# Antibody Fv replacements at the interface with a DUF3040 domain-containing protein

The target was a DUF3040 domain-containing protein.

Target sequence: MEVSRVSGTDDDPRAAELRRAVARLRRDLAAHPAELPDRAIADDELAALDAMVRTGAPELHRLRRSLLLIAGALGSVSALGPALTGVRVAIDLFGSVPQGRGRE

Starting heavy chain (HC) and light chain (LC), each numbered sequentially: VH: QVQLVQSGAEVKKPGASVKVSCKAFGYTFIDYAIHWVRQAPGQGLEWVGWIDPYDGETNYAQKFQGRVTMTRDTSISTAYMELSRLRSDDTAVYYCARTLDPYSLFAIWGQGTMVTVSS VL: DIQMTQSPSSVSASVGDRVTIACRASESVINLLNWYQQRPGKAPQLLIYAASKLQSGVPSRFSGSGSGTDFTLTINSLQPEDFATYYCQQVYKWPLTFGGGTKLEIK

Backbone model:
Amino acid sequence: MEVSRVSGTDDDPRAAELRRAVARLRRDLAAHPAELPDRAIADDELAALDAMVRTGAPELHRLRRSLLLIAGALGSVSALGPALTGVRVAIDLFGSVPQGRGRE
Amino acid sequence: QVQLVQSGAEVKKPGASVKVSCKAFGYTFIDYAIHWVRQAPGQGLEWVGWIDPYDGETNYAQKFQGRVTMTRDTSISTAYMELSRLRSDDTAVYYCARTLDPYSLFAIWGQGTMVTVSS
Amino acid sequence: DIQMTQSPSSVSASVGDRVTIACRASESVINLLNWYQQRPGKAPQLLIYAASKLQSGVPSRFSGSGSGTDFTLTINSLQPEDFATYYCQQVYKWPLTFGGGTKLEIK
Repeated sequence: MEVSRVSGTDDDPRAAELRRAVARLRRDLAAHPAELPDRAIADDELAALDAMVRTGAPELHRLRRSLLLIAGALGSVSALGPALTGVRVAIDLFGSVPQGRGRE
Repeated sequence: QVQLVQSGAEVKKPGASVKVSCKAFGYTFIDYAIHWVRQAPGQGLEWVGWIDPYDGETNYAQKFQGRVTMTRDTSISTAYMELSRLRSDDTAVYYCARTLDPYSLFAIWGQGTMVTVSS
Repeated sequence: DIQMTQSPSSVSASVGDRVTIACRASESVINLLNWYQQRPGKAPQLLIYAASKLQSGVPSRFSGSGSGTDFTLTINSLQPEDFATYYCQQVYKWPLTFGGGTKLEIK
């Protein structure tokens, strides 16, 4: 018997969006052909972001700290720019009020 | 050019199923979620659900849970929405769209697929 | 589910007028509110996201405001091409929900 699945039981659209953005950056990083000196920092912080969204209660300041570390590690890699921007926009969705940021 | 092209109009009887396709062009298909939205004639917009094309993860509105299945074929950059046990109030234009995209905030919508369910 | 209520359901206005469309959520959606324009026979197009941010390519005569439960779309100096139906959408909780629409008729 096929079991009906209830989607979004603890899902928050912001959490789903961040999880997708993190997953995209992680796979683009894994597929990147060059060795990156700060890859391990980026990998660790992306895993931390993934863990935070899976537990359902991410704290904005921790999200932003991970973003700063990831941006520092990957920000100069133009091929990763779109995926990195995706993570930044997704984290901005967790602000409870406008934070003065806009994305084009 | 970035676009979503949907399959043609369908006429179905109550109790049947319909499968609408949405083929993506001009971008990396697996990087963006595909949402499905429907609009009954003369009515507003109703969200049906979304799919992540990378791994096939889905999220459906409870109203459609158990009747809708969203799938994709990454080899041809195509998303599908199948709605079963059709009834007359499922008559609508069904759109696929990219929305809530953290990479790009503009929405790309398919042209819509009219599904008519007539008794 | 979060119900989105738009008012008015329709409005007639002249070219050059200022038009205001309201959207009210049944519970707070903070600023996670989008606005769409749908011209007859066409798919919707995104105008405003995050309550107040203009999507790229949208004319500056469009603006959005509000937070929490009460939101407003404003069109300054109405143009003939603005004849359309406008929808708000909350993206705060599943399922995503739209307002019932406001049909803008140009006189």

All structures and effects came from comparing computed models of the complex, and none was measured.

## Contacts around target Arg20, Arg24 and Pro13

The first mutant combined HC Y32L + HC N59D, and its predicted affinity fell far below that of the start. HC Tyr32 had lightly touched target Arg20 and Arg24, and HC Asn59 had grazed target Gly8. The mutant could not be placed reliably on the target, leaving the cause unresolved.

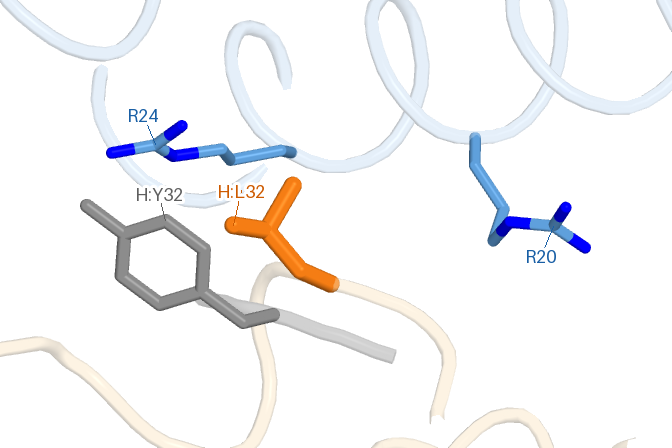
HC Y32L is shown beside target Arg20 and Arg24, with the old side chain gray, the new one orange and target residues blue. These views use one predicted model apiece and draw its polar contacts as dashes; the text follows the consensus of the predictions, so the two can differ.

According to the prediction, HC D52M + LC W94G probably impaired recognition severely. HC Asp52 had formed a salt bridge with target Arg20, while LC Trp94 lay against target Asp11 and Pro13. No dependable bound structure emerged, plausibly because methionine offers arginine no good polar partner and glycine has no side chain to cover proline.

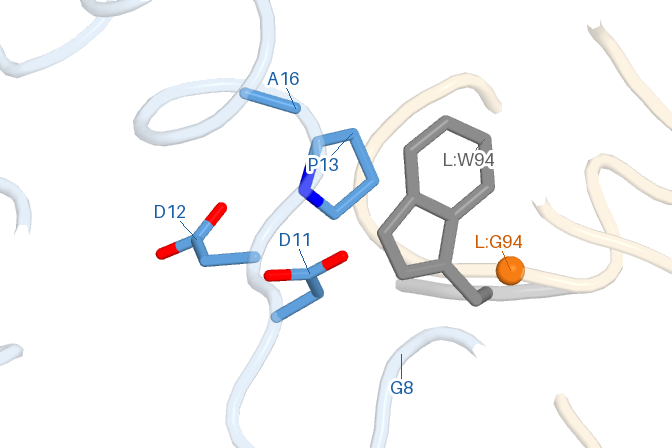
LC W94G is overlaid on the earlier pose near target Asp11 and Pro13.

HC D52I + HC Y103V appeared to weaken predicted binding greatly, and no reliable pose was found. Isoleucine could not reproduce the salt bridge to target Arg20. Since HC Tyr103 had made no consistent contact, position 52 was the likelier cause, although the replacements were not separated.

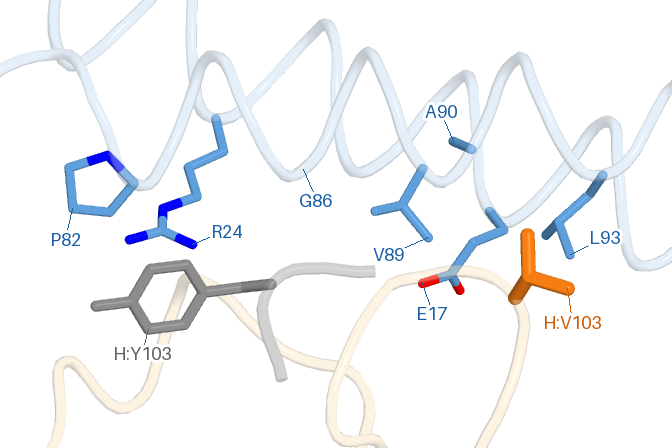
HC Y103V is overlaid on the earlier pose near target Glu17, Val89 and Leu93.

With HC D101E + LC W94Y, engagement of the target was predicted to improve. HC Asp101 had lacked a stable partner, whereas glutamate, longer by a methylene, reached target Arg24 and formed a salt bridge. LC Tyr94 preserved the aromatic packing against target Asp11 and Pro13. Either could have contributed, and both were carried forward in the running best.

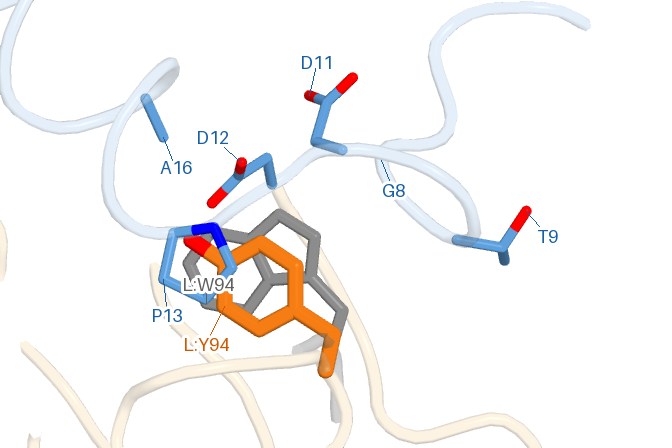
LC W94Y is shown with target Asp11, Asp12 and Pro13.

## The light-chain loops and neighbouring heavy-chain positions

The computed outcome of LC N31S + LC S52Y was essentially no change in engagement. Serine gave up the faint contacts of LC Asn31 with target Ser96 and Val97, while LC Tyr52 reached target Pro98 from a previously unengaged position. The pose shifted, and HC Tyr32 gained a hydrogen bond to target Arg24. Gains and losses may have cancelled, and neither replacement was kept.

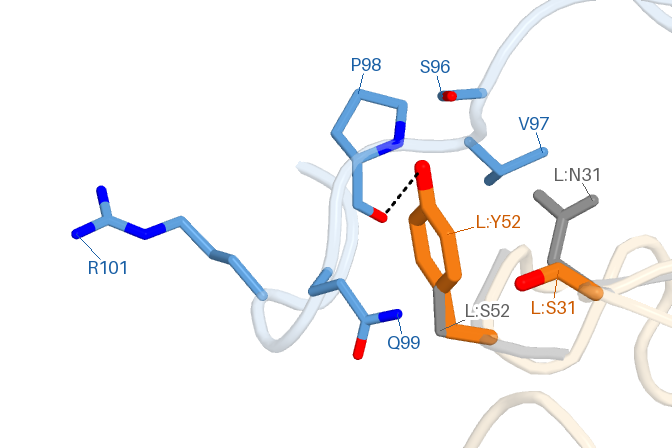
LC N31S + LC S52Y is shown beside target Ser96, Val97 and Pro98.

For LC L32D + LC K53T, predicted affinity declined from the running best. LC position 32 exchanged packing against target Arg14 for a salt bridge with it, and LC position 53 had no lasting contact in either form. An exposed ion pair may have been worth less than leucine's nonpolar cover. HC Glu57 also came close to target Asp10, a possible source of repulsion.

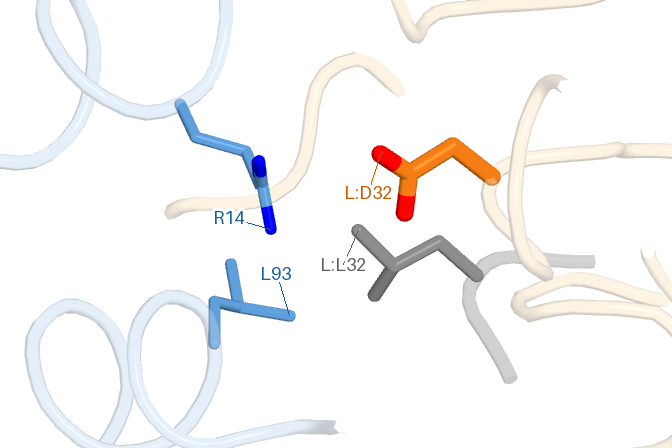
LC L32D is shown with target Arg14 and Leu93.

In the model, HC N59E + LC Y92L probably impaired recognition to a large degree. HC Asn59 had skimmed target Gly8 and Asp11, and glutamate put a negative charge beside that aspartate. LC Leu92 retained tyrosine's marginal contacts with target Asp12, Pro13 and Arg14. The pose moved, adding packing between HC Asp52 and target Arg20. Repulsion from the acidic target loop would fit both poor mutants with an acid at HC position 59, though neither isolated it.

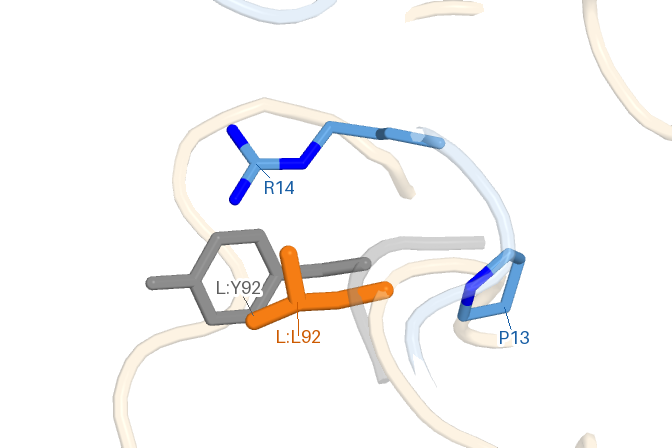
LC Y92L is shown with target Pro13 and Arg14.

On taking LC Y94M + LC L96Y, the binder was expected to engage the target much less well. LC Tyr94 had rested on target Asp11 and Pro13, with LC Leu96 just reaching the proline. The mutant had no trustworthy pose. Removing one ring and inserting another nearby may have spoiled the fit of CDR-L3 around target Pro13.

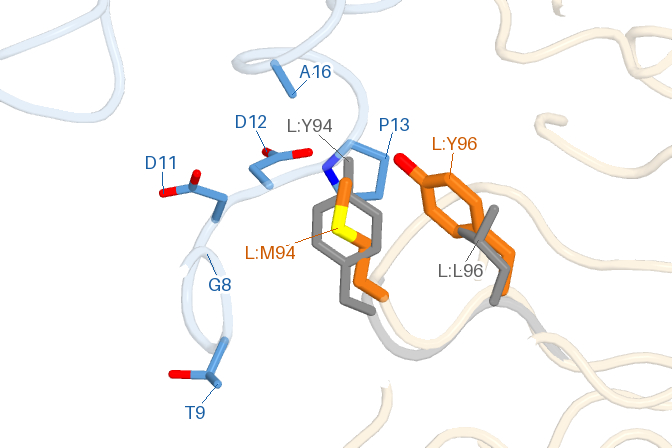
LC Y94M + LC L96Y is overlaid on the earlier pose near target Asp11, Pro13 and Ala16.

The modelled outcome of HC W50M + HC T99R + LC Y94R was a large loss of engagement. HC Trp50 had brushed target Ala16 and Arg20, HC Thr99 had brushed target Glu17, and LC Tyr94 had covered target Asp11 and Pro13. The new binding geometry was uncertain. Losing aromatic surface and adding positive charge near an arginine-rich helix were both plausible causes.

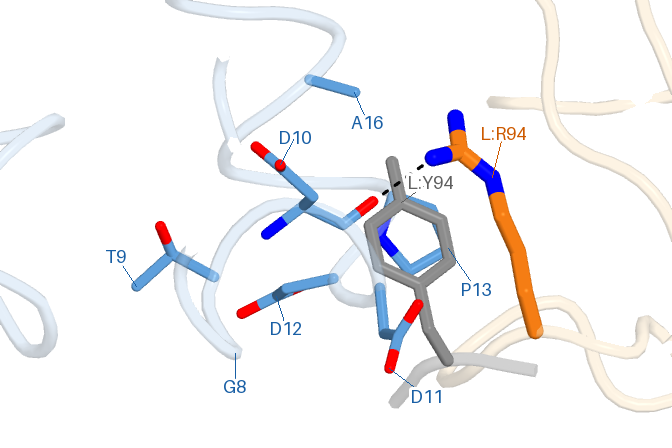
LC Y94R is shown beside target Asp10, Asp11, Asp12 and Pro13.

## CDR-H2, CDR-H3 and CDR-L1 along the target helices

Predicted affinity for HC S104G + LC I30V + LC L96V dropped below that of the running best. Glycine removed the hydrogen bond from HC Ser104 to target Glu17, and LC Val96 lost leucine's light touch on target Pro13. At LC position 30, glancing contacts moved from target Arg14, Leu93 and Ser96 to Ser96 and Val97. Every side chain shrank, apparently without a compensating contact.

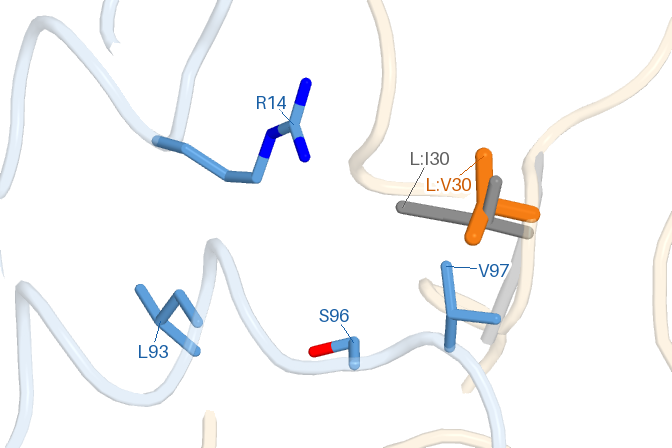
LC I30V is shown with target Arg14, Leu93, Ser96 and Val97.

By the prediction, HC I30R + HC D52R probably damaged recognition badly. HC Ile30 had sat at the edge of target Arg27, and HC Asp52 had paired with target Arg20. No convincing complex was obtained, consistent with repulsion when arginines are placed opposite arginines and a salt bridge is removed.

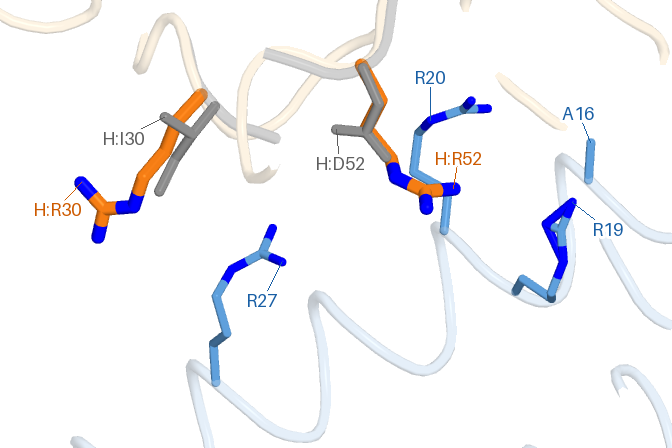
HC I30R + HC D52R is overlaid on the earlier pose near target Arg19, Arg20 and Arg27.

HC D52T + HC Y103H + HC S104I appeared to improve predicted binding. HC Thr52 replaced the salt bridge to target Arg20 with a hydrogen bond and packing, suggesting that a small polar group sufficed where methionine, isoleucine and arginine had not. HC His103 lay against target Val89, as tyrosine had. HC Ile104 traded serine's hydrogen bond to target Glu17 for packing across target Pro13, Arg14, Glu17 and Leu93, where even the charged residues offer nonpolar stems. Elsewhere, HC Pro102 gained packing with target Gly86, and LC Ile30 with target Pro98. All three replacements entered the running best, their separate shares unknown.

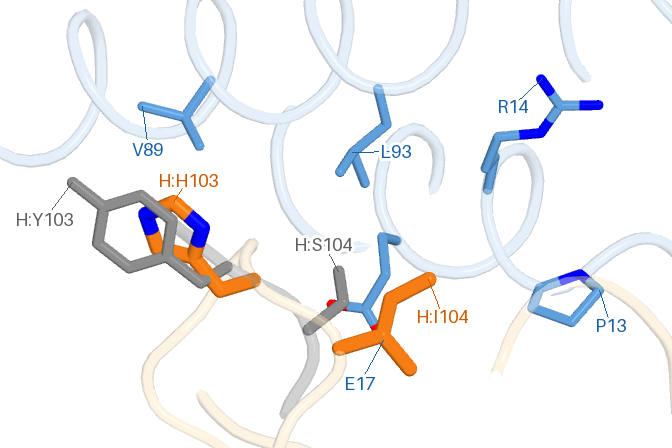
HC Y103H + HC S104I is shown with target Pro13, Arg14, Glu17, Val89 and Leu93.

With HC P102G + LC I30G, engagement was expected to be enhanced. Both positions lost packing, HC Pro102 against target Gly86, Val89 and Ala90, and LC Ile30 against target Ser96 and Pro98, leaving only faint glycine contacts. However, LC Asn31 now packed against target Ser96 and formed a hydrogen bond between their backbones. The glycines may have let the loops settle differently, outweighing a new approach of HC Asp31 to the like-charged target Asp28. Both were carried forward.

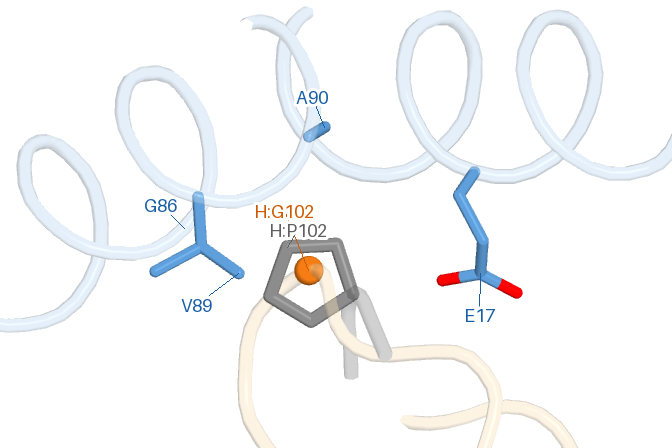
HC P102G is shown with target Glu17, Gly86, Val89 and Ala90.

## The edges at target Arg27 and Ser96

The predicted outcome of HC Y54D + HC E101H was no appreciable change in engagement. HC Asp54 kept tyrosine's packing with target Arg27 and added a salt bridge. HC Glu101 by then only grazed target Arg24 and the neighbouring helix, whereas histidine packed against target Ala21, Arg24 and Gly86. HC Ile30 gained packing with target Arg27, the HC Gly102 backbone bonded to target Glu17, and HC Asp31 no longer sat close to target Asp28. These contacts did not explain the flat result, and the running best was retained.

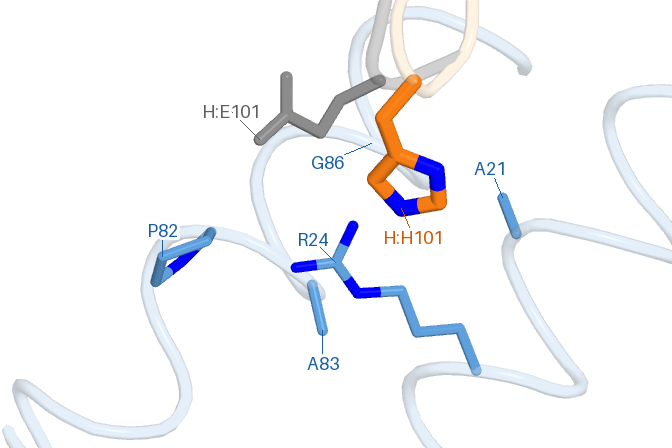
HC E101H is shown with target Ala21, Arg24 and Gly86.

For LC N31H + LC L32Q, predicted affinity stayed about level with the running best. Histidine lost asparagine's hydrogen bonds to target Ser96 and only skimmed that residue and target Pro98. Glutamine gave up leucine's packing against target Arg14 and Ser96 but supplied its own hydrogen bond to the serine, perhaps compensating. LC Tyr92 also lost packing with target Val97. Neither replacement was adopted.

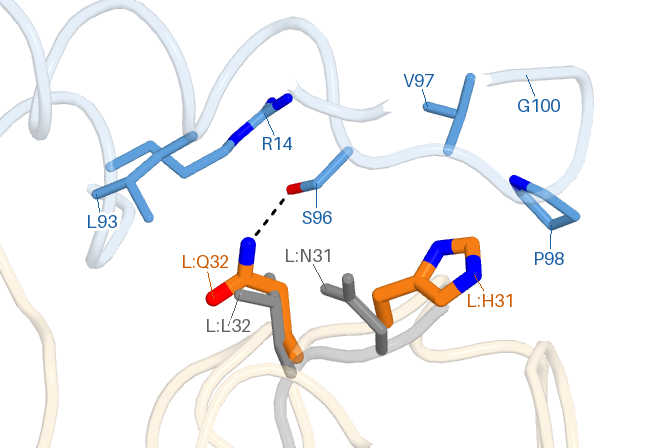
LC N31H + LC L32Q is shown with target Arg14, Ser96, Val97 and Pro98.

## The whole interface

The best design carried HC D52T + D101E + P102G + Y103H + S104I and LC I30G + W94Y. It was predicted to bind far better than the start, through a confidently modelled interface.

Final sequence: VH: QVQLVQSGAEVKKPGASVKVSCKAFGYTFIDYAIHWVRQAPGQGLEWVGWITPYDGETNYAQKFQGRVTMTRDTSISTAYMELSRLRSDDTAVYYCARTLEGHILFAIWGQGTMVTVSS VL: DIQMTQSPSSVSASVGDRVTIACRASESVGNLLNWYQQRPGKAPQLLIYAASKLQSGVPSRFSGSGSGTDFTLTINSLQPEDFATYYCQQVYKYPLTFGGGTKLEIK

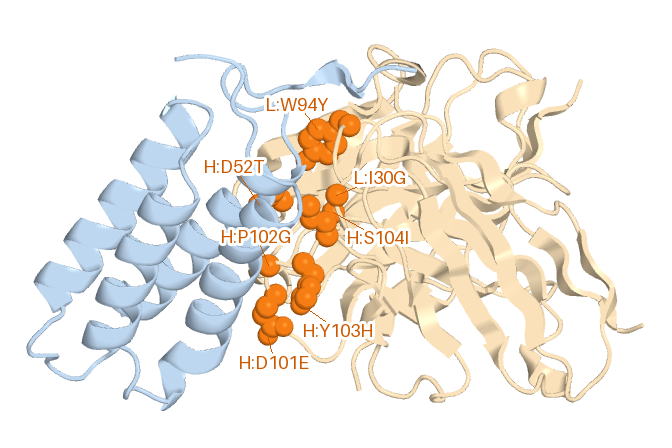
The final complex is shown with the target pale blue, the binder pale orange and side chains that differ from the start as orange spheres.

Along the arginine-rich helix, the predictions favored acidic or small polar partners supported by packing. HC Asp31 paired with target Arg24 and Arg27, HC Glu57 with target Arg19, and HC Thr52 with target Arg20, while HC Ala33, Trp50 and Tyr54 packed alongside. They also favored a hydrophobic side chain at HC position 104 spanning both helices, a ring at HC position 103 against target Val89, and an aromatic LC residue 94 with LC Leu96 around target Pro13. Near target Ser96, they favored a CDR-L1 hydrogen-bond partner and an uncharged LC residue 32. Glycines at HC position 102 and LC position 30 were preferred as a pair.

Disfavored mutants placed arginine opposite the basic helix, a nonpolar residue at HC position 52, an acid at HC position 59 or LC position 32, or a nonaromatic residue at LC position 94. Added salt bridges did not reliably improve predicted binding. Because every mutant combined replacements, these preferences for individual positions remained inferences.